The target was an ATP/GTP-binding protein from Streptomyces, possibly a single domain of it: MLLEGPAVVSPTAAGTYMVGVPVWMWVRQGQTTWGPNSASASAGGITVRATATVSRVVWSMGDGSSVTCTGPGTPYTASRGMADSPDCGHRFKATSAGGPGGRYQGTATSKWDIDWAVTGSGQTGQLTEVRQSAFTVAVGEIQVVGQ

The starting binder was an antibody Fv: VH: EVQLQQSGPELVQPGASVKISCKTSGYPFEYYIMHWVKQSHGKSLEWIGGIRPYTGFISYKQSFKDKATLTVDKSSSTAYMELNSLTSEDSAVYYCATGDLIYWGQGTLVTVSA VL: DILLTQSPAILSVSPGERVSFSCRASQSVGNELHWFQQRINGSPRLLIEYASKLASGIPSRFSGSGSGTDFTLTINSVESEDIADYYCQQSKQYPNTFGSGTKLEIK

Co-folded model of the target and the binder:
Amino acid sequence: MLLEGPAVVSPTAAGTYMVGVPVWMWVRQGQTTWGPNSASASAGGITVRATATVSRVVWSMGDGSSVTCTGPGTPYTASRGMADSPDCGHRFKATSAGGPGGRYQGTATSKWDIDWAVTGSGQTGQLTEVRQSAFTVAVGEIQVVGQ
Amino acid sequence: EVQLQQSGPELVQPGASVKISCKTSGYPFEYYIMHWVKQSHGKSLEWIGGIRPYTGFISYKQSFKDKATLTVDKSSSTAYMELNSLTSEDSAVYYCATGDLIYWGQGTLVTVSA
Amino acid sequence: DILLTQSPAILSVSPGERVSFSCRASQSVGNELHWFQQRINGSPRLLIEYASKLASGIPSRFSGSGSGTDFTLTINSVESEDIADYYCQQSKQYPNTFGSGTKLEIK
Repeated sequence: MLLEGPAVVSPTAAGTYMVGVPVWMWVRQGQTTWGPNSASASAGGITVRATATVSRVVWSMGDGSSVTCTGPGTPYTASRGMADSPDCGHRFKATSAGGPGGRYQGTATSKWDIDWAVTGSGQTGQLTEVRQSAFTVAVGEIQVVGQ
Repeated sequence: EVQLQQSGPELVQPGASVKISCKTSGYPFEYYIMHWVKQSHGKSLEWIGGIRPYTGFISYKQSFKDKATLTVDKSSSTAYMELNSLTSEDSAVYYCATGDLIYWGQGTLVTVSA
Repeated sequence: DILLTQSPAILSVSPGERVSFSCRASQSVGNELHWFQQRINGSPRLLIEYASKLASGIPSRFSGSGSGTDFTLTINSVESEDIADYYCQQSKQYPNTFGSGTKLEIK
């Protein structure tokens, strides 16, 4: 069973965010990046079936902050303006100019919950796994320059 | 804010059944296992079982397999536990808990009259 | 089933003292051992997850240590609000199990 890190859609590497603007973090809900993802294996007449789902994503934003989100996040739309994300968001307090390529280096770490059951014995259990995806985000300021 | 609101206390006769509800809000109900836990007076906590709404996965502790039935209603974000064939040994406070046991309901007192 | 044995059953201390709670598992649980506080008439409250990670909103006077079969919860300076029962719980396998609890009293 293949378990991957989050399919990060936002923050996007395209373009530049501004200091103080709400960033809405969210991920695509694919089978191998969010679940459910199921597999079974058999040996010696024993079959184990497992189903994996993501229950939380920990966002290390690259500015020293960390945000824990319990769902996939909400996609941003322009009609939301300056509103904070209802479920998974962040506002940067400083530009990313000092970082590699002028960007914060972030990670999104998903916690996979794996429910398993042994056919025939009724035995069940849970395991956890983590998977990580990297992302970068450029954060700048509007500089007002005299004319 | 996350809330798990359980149904109120139950006073029942031996042999009856009771169905406890656990209504949730402020939390992605489908993604976490809802656990149910028993606490008899003056005793420790005992895991009954759990149900993950997203997948329908259910697991019971063996001693509760014929005592408890766990269900969910995803449309109302509500979990249920039904206890059947009640005896005085079933008198306890019952909790629902989720979010990797971060979030707990307030408990439901079940009293089975002798 | 994995048995969790807590000792002692009762701890009686003065405010400001350092106190430690012991939990021993009948087989290895790795780091999947968690600590809960339960005040009188309250629901359990997560203090420490995964042996040593302080849960959100929990005062820094609480800490956890250990791995495998032997685990410790420590309060480095007990406050009156810490009067409660304390439970360890393992999530390594189903059925999940709780320890018998340790009652903290202030003398």

The site lay across strands bearing Thr51, Thr53, Ser55, Arg56, Lys111, Asp113, Asp115 and the stretch from Thr124 to Thr128, bordered by loops at Trp34 to Pro36 and Thr70 to Pro72. Binder residues are marked VH or VL and numbered sequentially along each chain; unmarked residues belong to the target. Every structure and every gain, loss or tie described here was computed, not measured.

In the first trial, VH Y31M/T55M sharply lowered predicted binding. VH Tyr31 in CDR-H1 had packed against Trp34 and Pro72, and VH Thr55 in CDR-H2 against Thr51. The variant could not be placed reliably on the target. Flexible methionine may be a poor substitute for a ring lying against other rings, but neither mutation was tested alone.

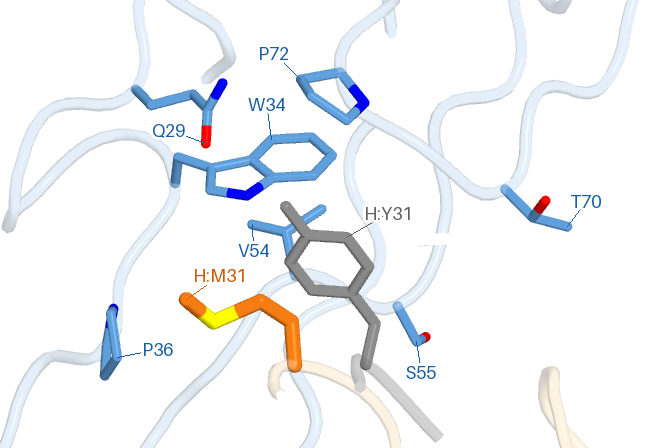
VH Y31M near Trp34 and Pro72, with the old side chain gray, the new one orange and target residues blue. These views use one predicted model apiece and draw its polar contacts as dashes; a bond that most other predictions lack is treated as absent in the text.

For VH F57Y with VL Y50N, the forecast was much weaker binding. VH Phe57 in CDR-H2 had rested on Asp115 and Thr124, while VL Tyr50 in CDR-L2 only grazed Lys111 and Thr128. No dependable pose emerged to show whether the added hydroxyl or the lost ring mattered more.

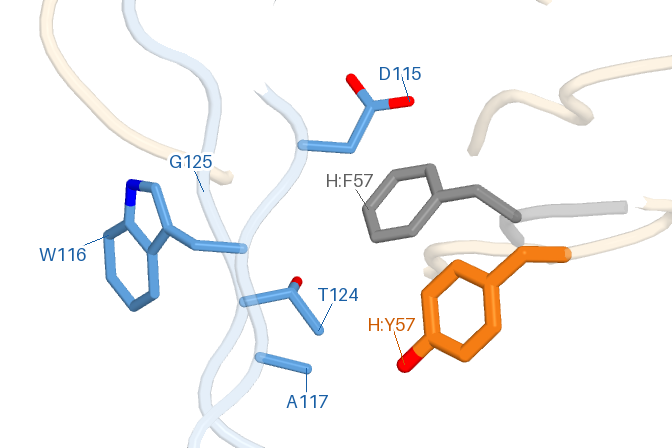
VH F57Y, overlaid on the earlier pose, near Asp115 and Thr124.

The VH E30L/F57I variant was expected to bind far less tightly than the incumbent, the best design so far. Its pose was uncertain. VH Glu30 had made no lasting target contact, so suspicion fell on the loss of the VH Phe57 ring.

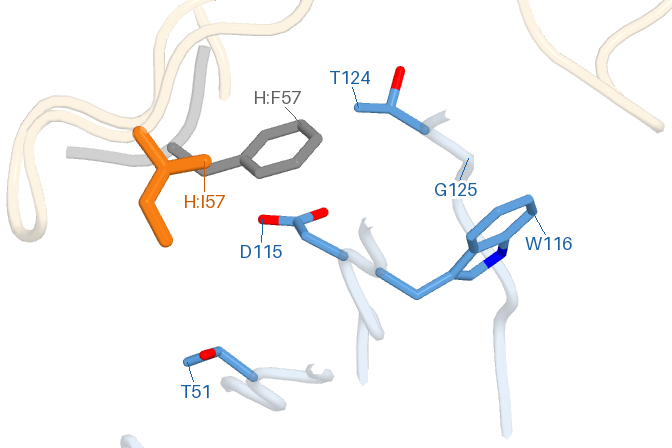
VH F57I, overlaid on the earlier pose, near Thr51, Asp115 and Thr124.

With VH Y31F/R52S, modelled binding fell steeply. The pair removed a hydroxyl from VH Tyr31 and the charge from VH Arg52, which had formed salt bridges from CDR-H2 to Asp113 and Asp115. Serine can neither span nor neutralize those carboxylates, a plausible but unisolated cause of the unresolved pose.

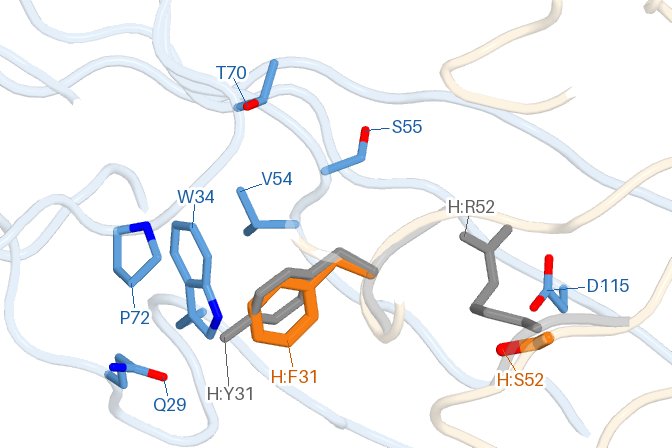
VH Y31F/R52S, overlaid on the earlier pose, near Trp34, Pro72 and Asp115.

The prediction for VH S59Q alone was a large loss. VH Ser59 in CDR-H2 had hydrogen-bonded to Thr124, and the variant found no convincing pose. Glutamine can also form hydrogen bonds, so the position probably required the short reach of serine as well as polarity.

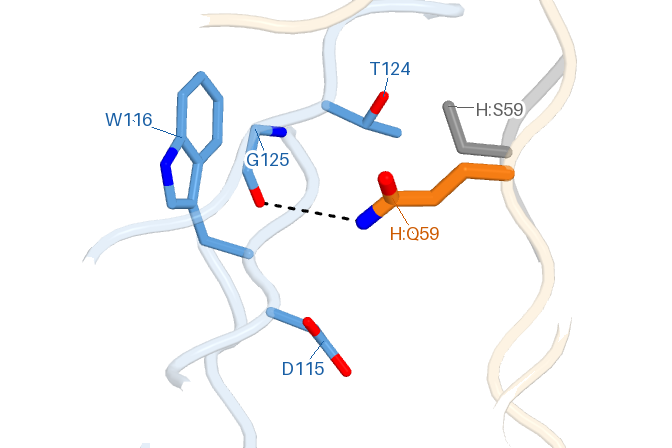
VH S59Q near Thr124 and Gly125.

The single mutant VH F57I was expected to bind far more weakly. It too lacked a reliable pose, showing that this mutation sufficed without VH E30L. Branched isoleucine is hydrophobic, but presumably could not reproduce the flat face that phenylalanine laid on Asp115 and Thr124.

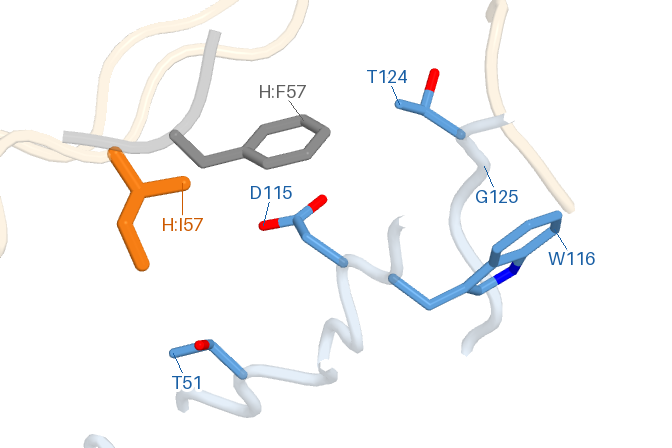
VH F57I near Asp115 and Thr124.

Introducing VH P28L left computed binding about level. VH Pro28 in CDR-H1 had packed on Thr70, whereas leucine merely brushed Thr70, Gly71 and Pro72. This contact apparently contributed little, and the starting design remained the incumbent.

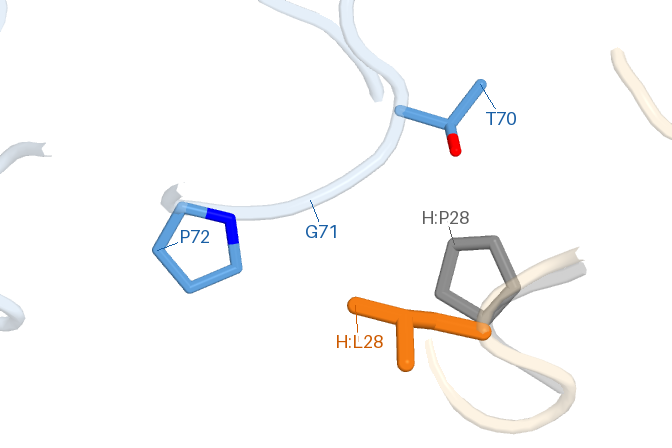
VH P28L beside Thr70, Gly71 and Pro72.

For VL Y94F, the call was stronger predicted binding. In CDR-L3, tyrosine had packed on Thr124, Gly125 and Gln126; phenylalanine kept Gly125 and Gln126, while VH Thr55 lost its packing on Thr51. The contacts alone did not explain the gain, although shedding a hydroxyl with no target hydrogen bond may have eased burial of the ring. This variant became the incumbent.

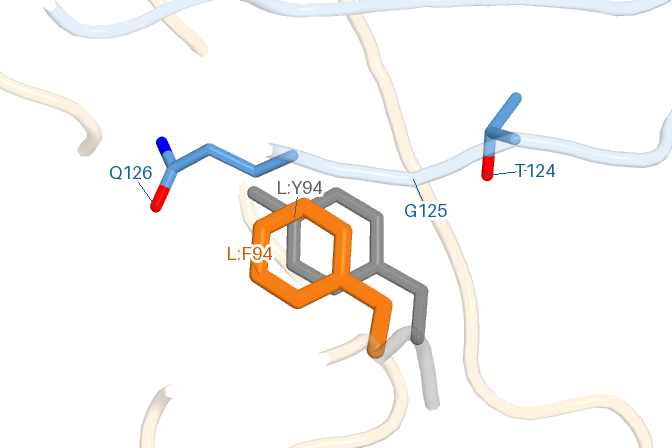
VL Y94F beside Thr124, Gly125 and Gln126.

The VH F57L/S59D variant was predicted to bind much less tightly than the new incumbent. It gave no trustworthy pose. The ring over Asp115 and the serine bonded to Thr124 were both gone, and the added carboxylate may have been unwelcome near an already acidic patch.

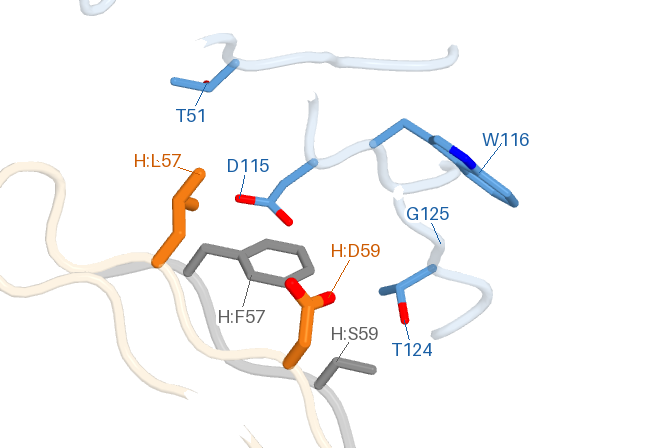
VH F57L/S59D near Asp115 and Thr124.

Combining VH Y32S with VL E32K raised predicted binding greatly. VH Tyr32 in CDR-H1 had packed on Ser55 and Thr70 and hydrogen-bonded to the Ser55 backbone; serine scarcely reached either, and VH Pro28 also lost its packing on Thr70. In CDR-L1, VL Lys32 formed a hydrogen bond to Thr128, which glutamate had only skimmed. The new bond may have helped, as may reduced bulk in CDR-H1, but the credit could not be divided. Both mutations joined VL Y94F in the incumbent.

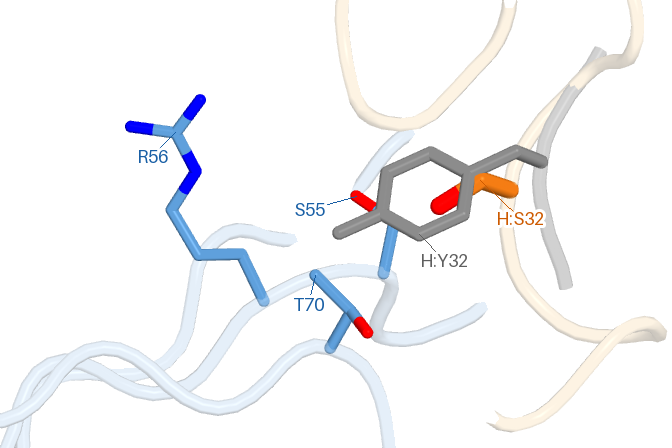
VH Y32S near Ser55, Arg56 and Thr70.

With VH Y54R/F57S, computed binding dropped far below the incumbent's. VH Tyr54 in CDR-H2 had packed on Trp34, Gly35, Pro36 and Thr53 and hydrogen-bonded to the Gly35 backbone. Arginine bonded to the backbones of Trp34, Gly35 and Val54 but gave up packing on Gly35 and Pro36. VH Ser57 kept Asp115 and lost Thr124, and VH Pro28 left Gly71. The extra hydrogen bonds apparently could not repay the loss of two aromatic rings.

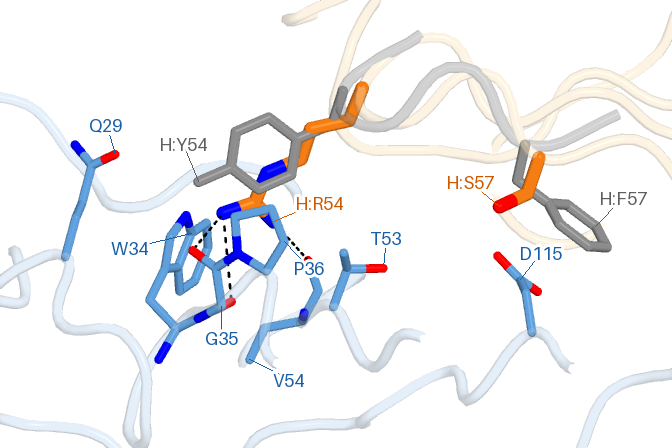
VH Y54R/F57S near Trp34, Gly35, Pro36, Thr53 and Asp115.

The estimate for VH S59R with VL K32R was a steep decline in binding. VH Arg59 hydrogen-bonded to Thr124, including its backbone, but VL Arg32 lost the bond to Thr128. The whole pose shifted, moving VH Tyr31 off Trp34, Gly71 and Pro72 and onto Thr53. Fitting the long arginines may have cost good packing elsewhere, despite new contacts from VH Pro28 and VH Arg52.

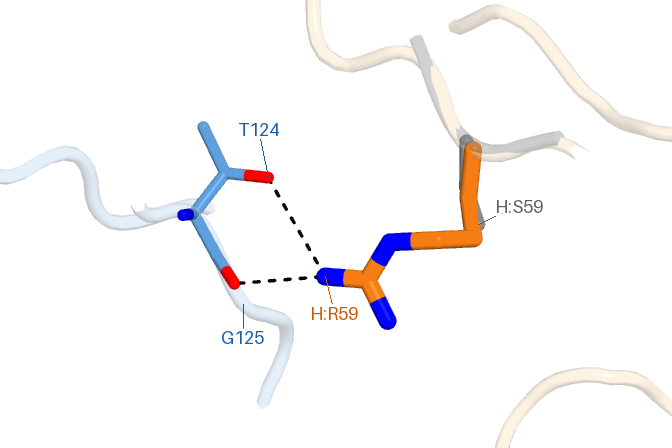
VH S59R near Thr124 and Gly125, with the old binder overlaid on the new pose.

The VH R52N/S59L variant was expected to bind far more weakly. No credible pose was obtained. Asparagine lacked the charge for salt bridges to Asp113 and Asp115, and the leucine side chain could not hydrogen-bond to Thr124; either loss might have been enough.

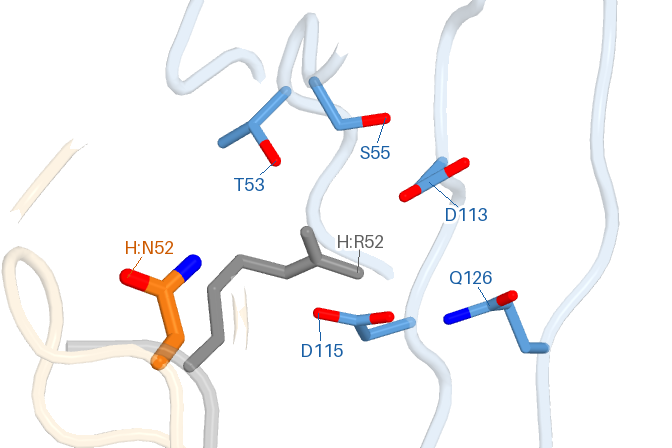
VH R52N, overlaid on the earlier pose, near Asp113 and Asp115.

Making VH S32T/F57I cut modelled binding heavily. VH Thr32 only brushed Ser55, while VH Ile57 packed on Thr51 and Asp115 and no longer on Thr124. The hydrogen bonds from VH Ser59 to Thr124 and from VL Lys32 to Thr128 both disappeared. Given the earlier result for VH F57I alone, it was the likelier cause, and the ring may help to seat neighbouring contacts.

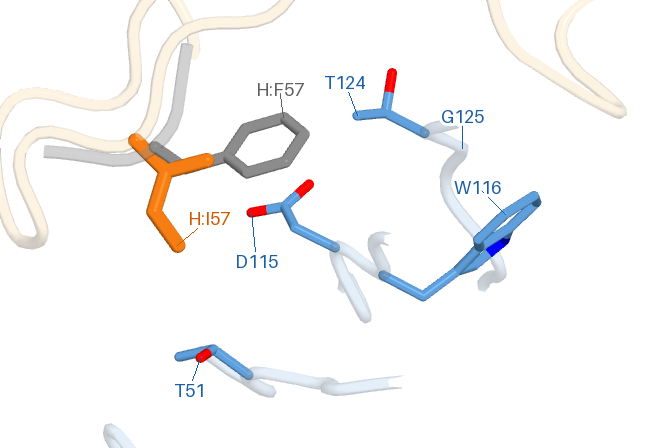
VH F57I near Thr51, Asp115 and Thr124.

For VH T55G with VL F94L, the prediction was much poorer binding. VH Thr55 by then made only glancing contacts, whereas VL Phe94 packed on Gly125 and Gln126. Leucine may have covered that stretch poorly, or glycine may have loosened CDR-H2; the pose was too uncertain to decide.

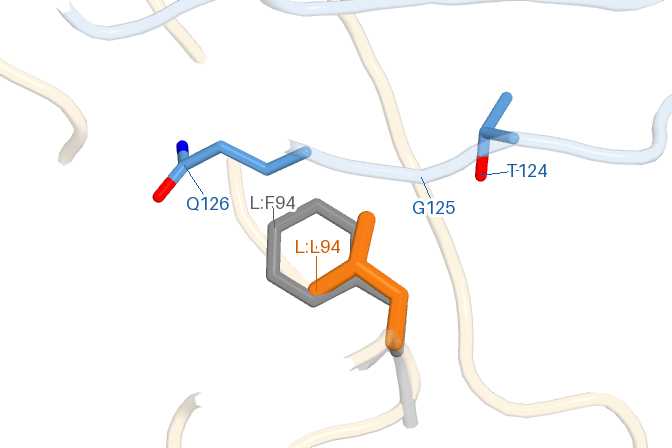
VL F94L, overlaid on the earlier pose, near Gly125 and Gln126.

The VH D100G variant was predicted to bind less tightly, though the loss was milder than the others. VH Asp100 in CDR-H3 had formed salt bridges with Arg56 and Lys111 while lying close to the like-charged Asp113. Glycine hardly met Arg56. The salt bridges were apparently worth more than relief of that repulsion and of another, between VL Lys53 and Arg56, which also vanished.

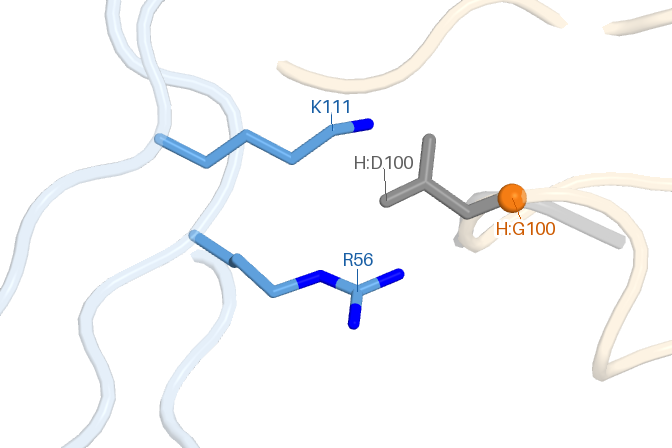
VH D100G beside Arg56 and Lys111.

With VH Y31D, computed binding went down sharply. The tyrosine had packed on Trp34, Gly71 and Pro72, but aspartate only grazed Ser55 and Thr70. VH Pro28 also lost Gly71, and VH Tyr54 its hydrogen bond to Gly35. A short, charged side chain seemed ill suited to this largely nonpolar patch, where the ring may have steadied adjacent contacts.

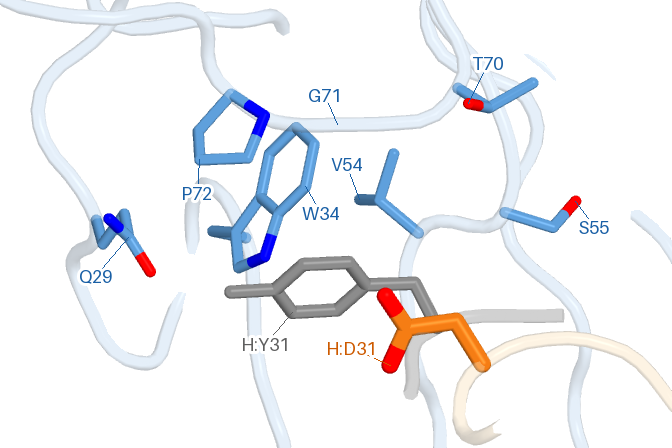
VH Y31D near Trp34, Ser55, Thr70, Gly71 and Pro72.

The best design overall carried VH Y32S and VL E32K/Y94F. It had a confidently modelled interface and was predicted to bind far better than the start: VH: EVQLQQSGPELVQPGASVKISCKTSGYPFEYSIMHWVKQSHGKSLEWIGGIRPYTGFISYKQSFKDKATLTVDKSSSTAYMELNSLTSEDSAVYYCATGDLIYWGQGTLVTVSA VL: DILLTQSPAILSVSPGERVSFSCRASQSVGNKLHWFQQRINGSPRLLIEYASKLASGIPSRFSGSGSGTDFTLTINSVESEDIADYYCQQSKQFPNTFGSGTKLEIK

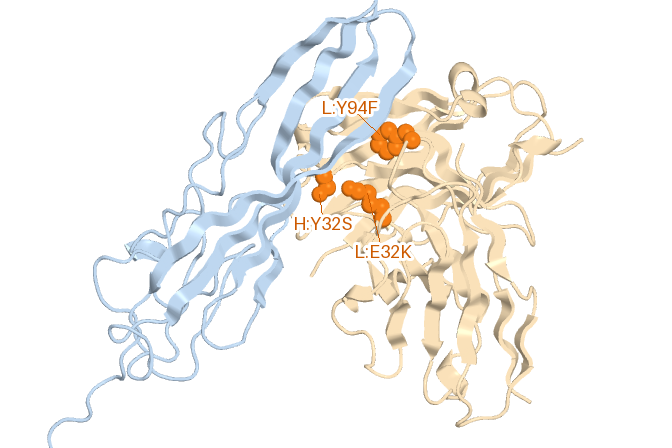
The final complex, with the target pale blue, the binder pale orange and side chains differing from the start as orange spheres.

The predictions favored aromatic rings on this target's exposed surfaces: VH Tyr31 on Trp34 and Pro72, VH Phe57 on Asp115 and Thr124, and VL Phe94, in preference to tyrosine, on Gly125 and Gln126. They also favored matched charges, with VH Asp100 facing Arg56 and Lys111, and a short hydrogen-bonding side chain, VH Ser59, at Thr124. VH Arg52 at Asp113 and Asp115 and VH Tyr54 at Gly35 and Pro36 appeared worth keeping, though each was changed only alongside another mutation. The salt bridge from VL Glu49 to Arg56 was present at both start and finish but went untested. Small VH Ser32 and the Thr128-bonded VL Lys32 were favored as a pair, and VH position 28 tolerated leucine. The predictions argued against trading the rings for aliphatic or charged side chains, lengthening VH Ser59, removing the salt bridges, or adding hydrogen bonds at the expense of established packing.